Q: The target is the HTH-type transcriptional regulator SarZ: MTGLELKVLLWDFWRGLKDNVDIFFRPIIEKYGLTMMQTRIMMEIKRFECLTVGALCNEIGLSSGNASSMCKKLEKAGYIKRDRNPRDERFVELRLTEYGETIIEEIEGAAEKKYGQFLDAGDEEVIRDFVAGIKRFNAIIRKMVLLK

The starting minibinder is: MSLLAVLAAAAEVSRAFRILDGELSPEQRELNREFLDTAYFFQPYFERRGRERGDDSGEIIREVIRTFEENLR

Folding the sequences together gives this model.
């Protein structure tokens, strides 16, 4: 098997995994024109009622630049409000609008109803063995690259 | 195969491309971002599941997210 043939197989596998995930979630997200991350941001804001951009970054593992950019888009779309803290301009406070609350509640209900059983499939040993196999494969190719 | 396994596998495939090519192509970066967004969306669920069951689901989803983020750098 050539290196090009290996990359084609990996790409097809990777795309196939994404297609399988999307079958369950695409209808919900497309209805509202949101990305998965934008939806995640709104859910975190709802959870805390009022959340700073700094706290959001900590909760979801985004850089402050990426988080700020996504929040600006959500505000422009009418899903959230952004208020600068007058005592510390570095802190921007986030809250959902009434429209944003409605949207998140609809998404949560749809996900709970239609996709909840998918999330509860729990064969942790199968998960570990599958991931371990791929990690061993990556160790092999990393060693091959280093020997160049 | 569970969603957590799919996300973990996807993160390692992304790593394989990073190792082979040194950096992700624009198409690979886009797909990596799509998986990362999915992982973020389900992170609260797997964190809760880990606490309720006493298993490592929360630790796994955090590692998956870290891997996808690293592959974008």
């Amino acid at each position: 098997m050539t290196g090009l043939e290996l990359k084609v197989l990996l790409w097809d596998f990777w795309r196939g995994l994404k297609d399988n995930v999307d079958i369950f979630f695409r209808p919900i997200i497309e209805k509202y024109g949101l990305t998965m991350m934008q939806t995640r941001i709104m859910m975190e804001i709802k959870r805390f009622e009022c959340l700073t951009v700094g706290a959001l970054c900590n909760e979801i593992g985004l850089s402050s630049g990426n988080a700020s950019s996504m929040c600006k888009k959500l505000e422009k779309a009418g899903y959230i409000k952004r208020d600068r803290n007058p005592r510390d301009e570095r802190f921007v406070e986030l809250r959902l609008t009434e429209y944003g609350e409605t949207i998140i509640e609809e998404i949560e209900g749809a996900a709970e109803k239609k996709y909840g059983q998918f999330l509860d499939a729990g064969d942790e040993e199968v998960i570990r063995d599958f991931v371990a196999g791929i990690k061993r494969f990556n160790a092999i190719i990393r060693k091959m690259v280093l020997l160049k | 195969m569970s969603l957590l396994a799919v996300l973990a596998a996807a993160a390692e495939v992304s790593r394989a491309f990073r190792i082979l090519d040194g950096e992700l192509s624009p198409e690979q970066r886009e797909l990596n971002r799509e998986f990362l967004d999915t992982a973020y969306f389900f992170q609260p669920y797997f964190e809760r599941r880990g606490r309720e069951r006493g298993d490592d689901s929360g630790e796994i989803i955090r590692e998956v997210i870290r891997t996808f983020e690293e592959n974008l750098r």

A: All structures here, and all gains or losses of binding, are computed rather than measured.

Q: Binder F17 rests on target K7, L10, W11 and W14, L20 on target K7 and I141, and D37 grazes target M36 and M37. Characterise the predicted outcome of F17R/L20M/D37E.

A: Impaired binding. R17 hydrogen-bonds to target K7's backbone but loses W11, M20 adds target L6, and E37 finds no lasting partner. Putting a charge in a largely hydrophobic patch may be the cost.

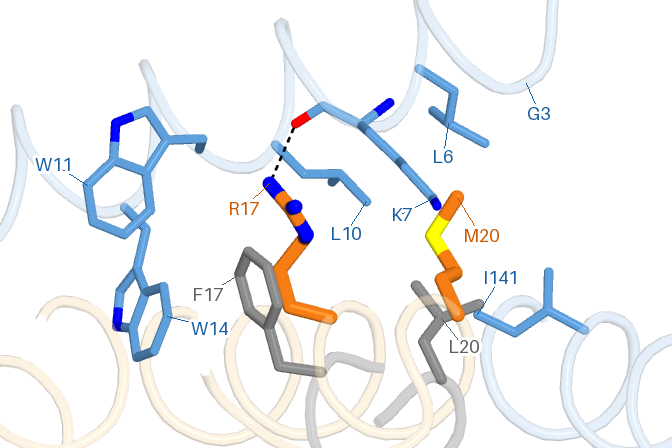
F17R and L20M near target K7, L10, W11 and W14, with old side chains gray, new ones orange and target residues blue. Only one of the repeated predictions is pictured each time, with dashes for its possible hydrogen bonds; the text follows the consensus of the predictions, so the two can differ.

Q: Binder D37 brushes the target methionines, and Q43 brushes target R40. Is D37N/Q43M predicted to bind more strongly?

A: No, it appears comparable. N37 leans on target R40 while M43 makes no stable contact, so probably little is gained or lost.

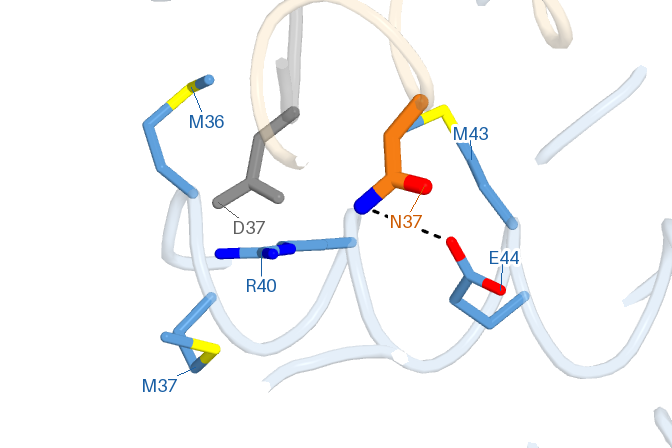
D37N beside target M36, M37 and R40.

Q: Binder T38 touches target M36, while E69 has no steady partner. How does T38F/E69W affect recognition?

A: Predicted recognition is essentially the same. F38 adds target K18 and V21, and W69 skims target G61, but the extra contact brings no evident benefit.

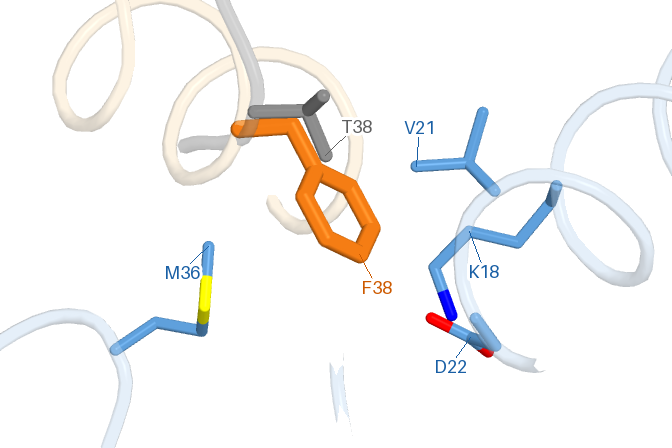
T38F among target K18, V21 and M36.

Q: Binder S2 grazes target I127, and D21 forms a salt bridge with target K7. Is S2Q/D21E expected to keep, gain or lose binding?

A: Likely to keep it. Q2 reaches target L119 and E124, and E21 preserves the bridge, presumably because either acid can reach the lysine.

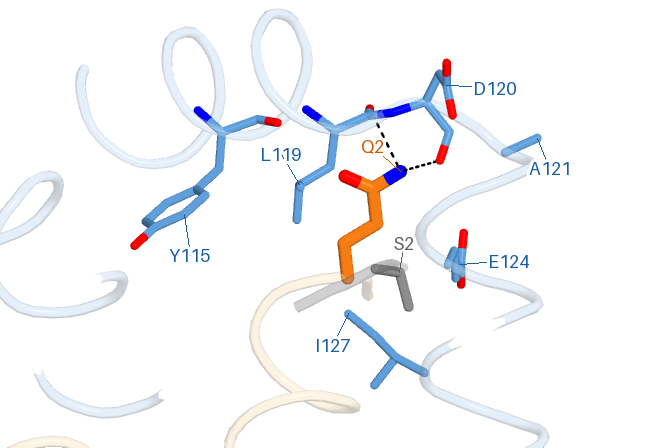
S2Q near target L119, E124 and I127.

Q: Binder L3 touches target V21, and A16 skims target L10, N138 and I141. D56 pairs with target R128 but lies near the like-charged E124. Does L3M/A16S/D56E strengthen the hold?

A: No, modelled binding stays roughly where it was. M3 moves to target F118, S16 hydrogen-bonds to target N138, and E56 loses both attraction and repulsion. These may cancel, and the starting design remains the template.

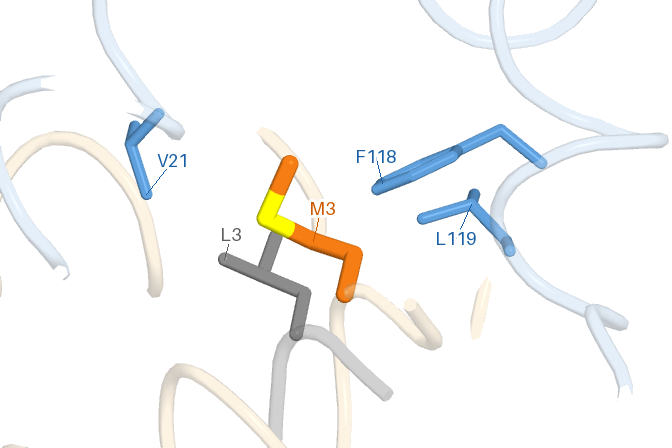
L3M with target V21, F118 and L119.

Q: Binder I19 lies against target N138, I141 and R142, and D37 has only its glancing contacts. Y40 touches target R40 and makes a backbone hydrogen bond there. Characterise I19L/D37F/Y40R.

A: Improved binding is predicted, making this the template. L19 keeps the same partners. F37 settles among target F25, M36, T39, R40 and M43, and binder R40 forms salt bridges with target E44 and E59, despite nearby R47. Both filling a largely hydrophobic site and pairing charges could help.

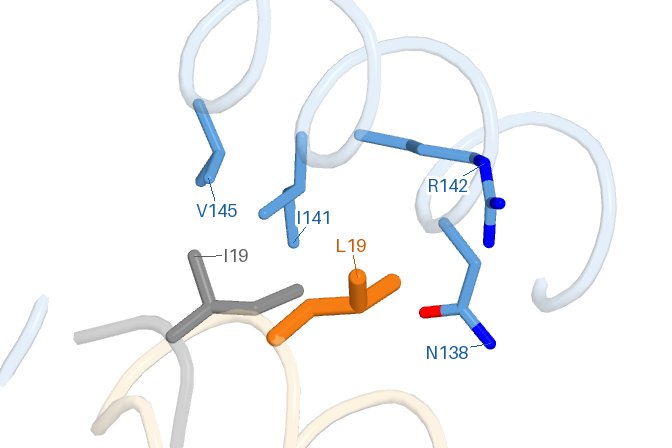
I19L against target N138, I141 and R142.

Q: Binder A10 makes a backbone hydrogen bond to target W14, and F37 fills the site around target M36 and M43. Is A10V/F37L predicted to bind more strongly?

A: No, it appears to bind far more weakly. V10 presses on target W14 and L17, while L37 touches only target R40 and E44. Vacating the ring's site is a plausible cause, as is crowding at position 10.

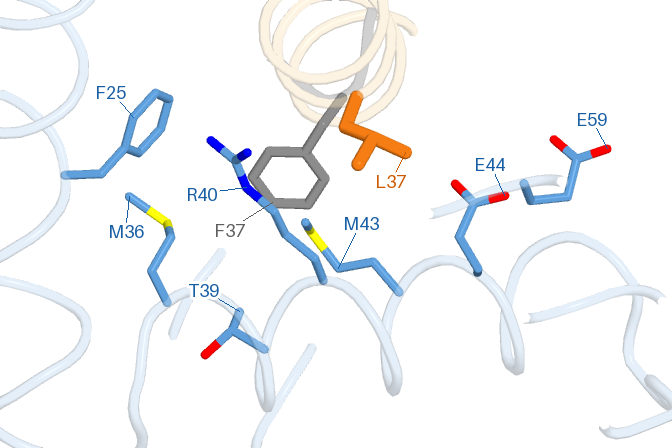
F37L with target F25, M36, R40, M43 and E44.

Q: Binder A9 lightly touches target F13, L17, F130, V131 and I134, and A16 grazes target L10 and N138. What does A9S/A16R do to recognition?

A: Predicted recognition suffers greatly. S9 meets target F13 and F130, and R16 meets target L10 and N138, while binder E12 and L19 lose contacts around target N138. A hydroxyl may sit poorly among aromatic rings, and arginine may be too large.

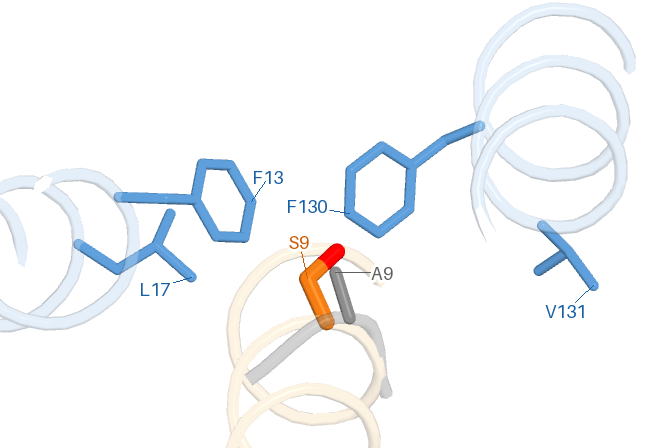
A9S among target F13, L17, F130 and V131.

Q: Binder A16 still grazes target L10 and N138, L19 lies by target I141, and F37 by target M36 and M43. Should A16V/L19I/F37N keep, gain or lose binding?

A: It is expected to lose a great deal, and the binder shifts position. V16 contacts target L10 and F137, I19 keeps the leucine's partners, and N37 has none. Losing the ring is again a suspect, along with bulk at position 16.

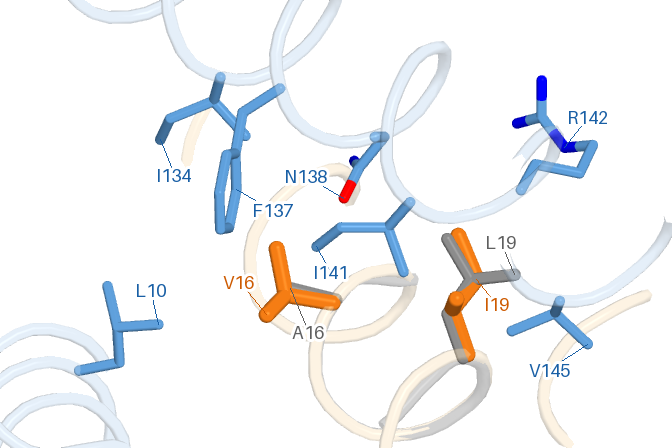
L19I and A16V near target L10, F137 and I141, with the old binder laid onto the new pose.

Q: Binder L19 touches target N138, I141 and R142, and T38 now touches target V21. Does L19E/T38V strengthen the hold?

A: No, computed binding is about level, so the template stays. E19 keeps target I141 and forms a salt bridge with R142, perhaps offsetting lost packing. V38 stays on target V21.

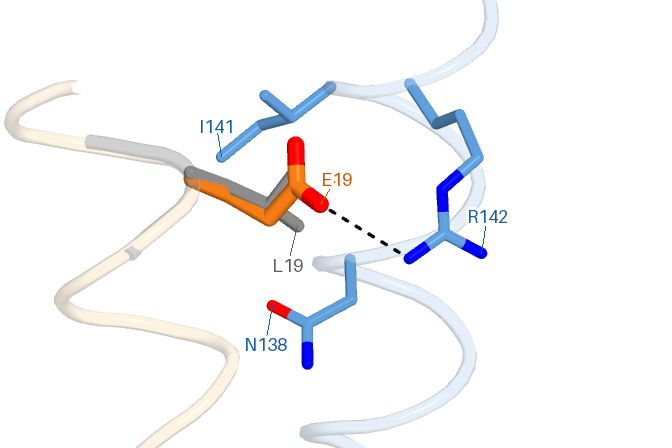
L19E beside target N138, I141 and R142.

Q: Binder V6 rests on target L17, R33 on target I60 and G61, and R49 has no steady partner. Characterise V6Y/R33Y/R49Y.

A: Impaired binding is predicted. Y6 adds target N20 and I127, Y33 only brushes target R40, N58 and E59, and Y49 stays unpaired. Lost reach at position 33 or bulk at 6 could be responsible.

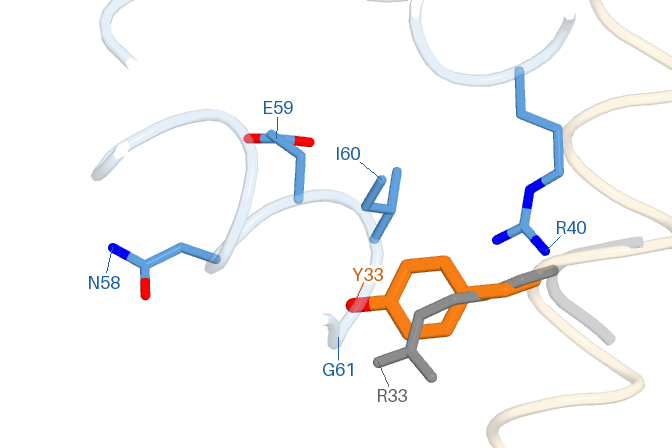
R33Y near target E59, I60 and G61.

Q: Binder S14 sits against target W14, and F46 against target Y115. Is S14G/F46H predicted to bind more strongly?

A: Yes, it appears to, and it becomes the template. G14 only grazes target W14, while H46 hydrogen-bonds to target Y115 and also touches L119. Histidine offers a polar bond that phenylalanine cannot, and glycine may give the tryptophan room.

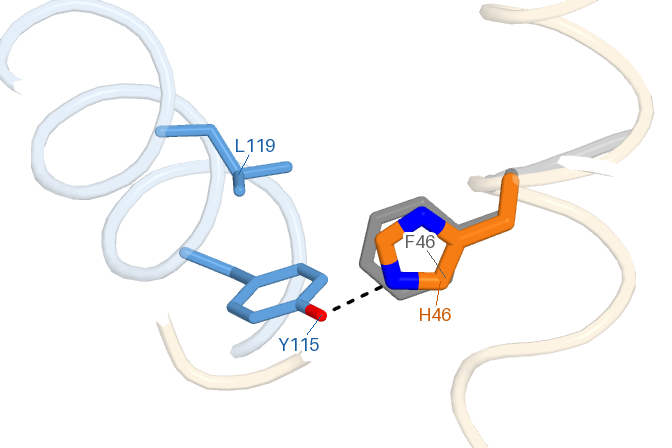
F46H beside target Y115 and L119.

Q: Binder L24, in a loop, skims target W14, and R33 lies on target I60 and G61. How does L24M/R33A affect recognition?

A: Modelled recognition suffers. M24 packs against target W14, but A33 only grazes target R40, and binder R40 loses its bridge to target E59. Both replacements of R33 give up I60 and G61, suggesting its long side chain is useful.

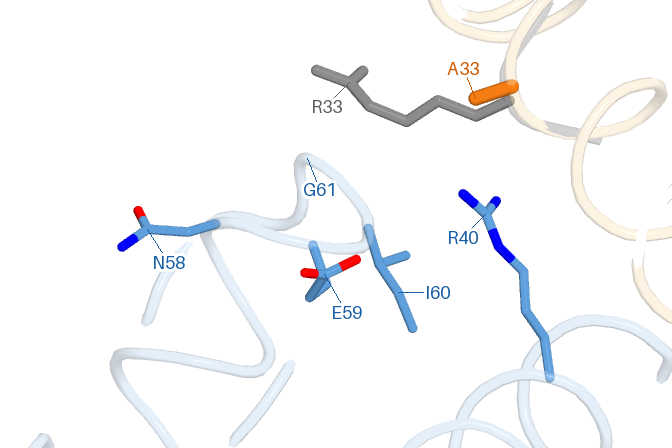
R33A near target E59, I60 and G61.

Q: Binder V6 touches target L17, and T38 now touches target V21 and F25. Is V6A/T38V expected to keep, gain or lose binding?

A: Likely to gain, so this is the new template. A6 just brushes target F13, L17 and I127, and V38 keeps both partners. Valine suits those nonpolar neighbours, but T38V brought no net gain alongside L19E, so the smaller residue at position 6 may matter.

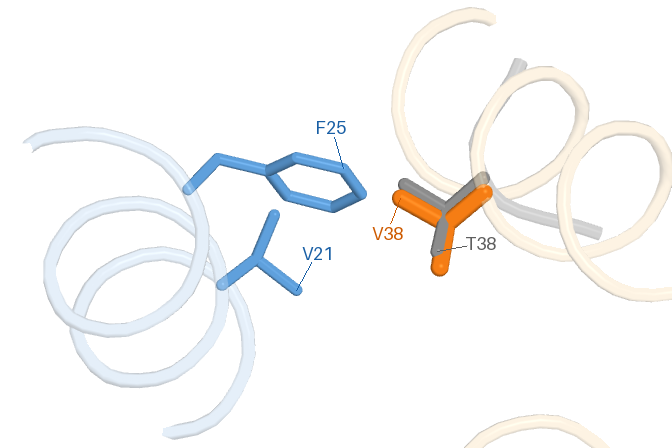
T38V against target V21 and F25.

Q: Binder G14 grazes target W14, and L31 lies on target W11, W14 and K18. Does G14S/L31K strengthen the hold?

A: No, predicted binding gets weaker. S14 presses on target W14 again, while K31 loses target W11 and brings a positive charge beside K18. That seems a poor trade for leucine, though the serine may contribute.

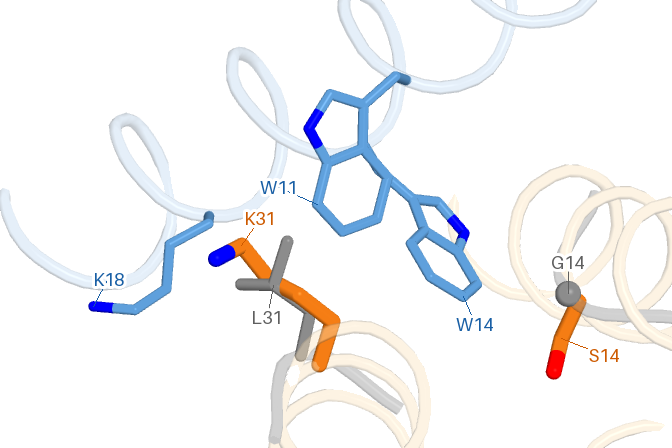
L31K and G14S with target W11, W14 and K18.

Q: Binder S2 hydrogen-bonds to target E124, and A10 has its backbone bond to target W14. Characterise S2T/A10W.

A: Severely impaired binding is predicted. T2 loses its hydrogen bond. W10 keeps the backbone bond and pushes against target F13, W14 and L17. Both variants that enlarge position 10 fare badly, which suggests little room there.

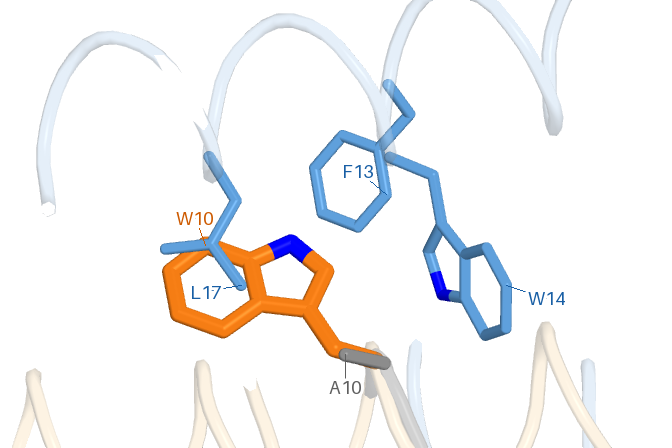
A10W against target F13, W14 and L17.

Q: Binder E12 touches target I134 and K135 and hydrogen-bonds to N138 through side chain and backbone. Binder V13 meets target L10, F13 and W14. Is E12A/V13L predicted to bind more strongly?

A: No, it appears to bind more weakly. A12 loses target K135 and the side-chain bond to N138, while L13 adds size without new partners. Either could explain the drop.

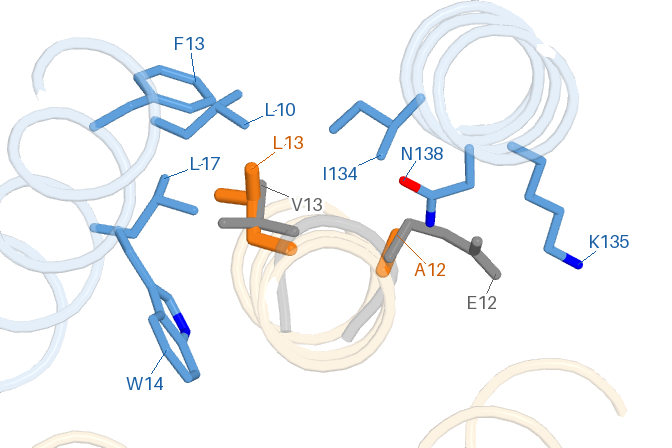
V13L and E12A with target L10, F13, W14, K135 and N138.

Q: Which design is best overall?

A: The template carrying V6A/S14G/I19L/D37F/T38V/Y40R/F46H, predicted to bind far better than the start, with a confidently modelled interface: MSLLAALAAAAEVGRAFRLLDGELSPEQRELNREFLFVARFFQPYHERRGRERGDDSGEIIREVIRTFEENLR

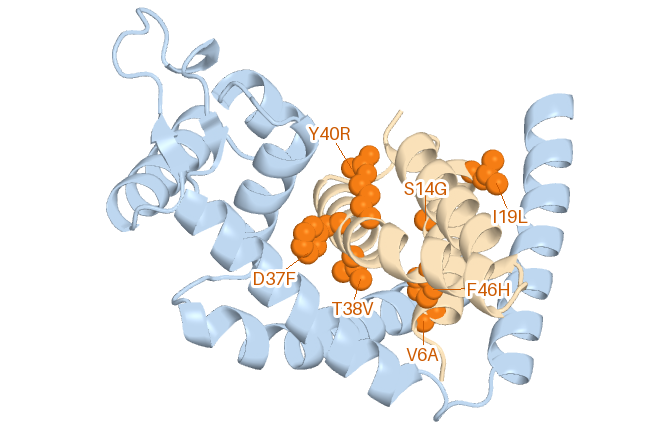
The final complex, with the target pale blue, the binder pale orange and side chains that differ from the start as orange spheres.

Q: What does this target want from a binder?

A: The predictions favor a close, largely hydrophobic fit from two helices, although replacements always come in groups, so individual credit is inferred.

On the binder's first helix, they favor small residues at 6, 9, 10, 14 and 16, with V13 and F17 packed around target L10 and W14. On the second, they favor L31 on target W11 and W14, an aromatic ring at 37 by target M36 and M43, and V38 on target V21 and F25. Binder F35, F41, F42 and Y45 extend that surface but are never varied.

Among polar residues, they favor binder E12 by target N138, R33 reaching target I60 and G61, and H46 bonding to target Y115. Arginine at 40 accompanies a gain, though its salt bridges are absent from the final model. Positions 19 and 21 appear to tolerate glutamate beside target R142 and K7 respectively.

They disfavor bulk at binder positions 10 and 16, positive charge at 17 and 31, and giving up the ring at 37. Extra contacts alone are no guide, since several larger side chains touch more of the target in variants predicted to bind less well.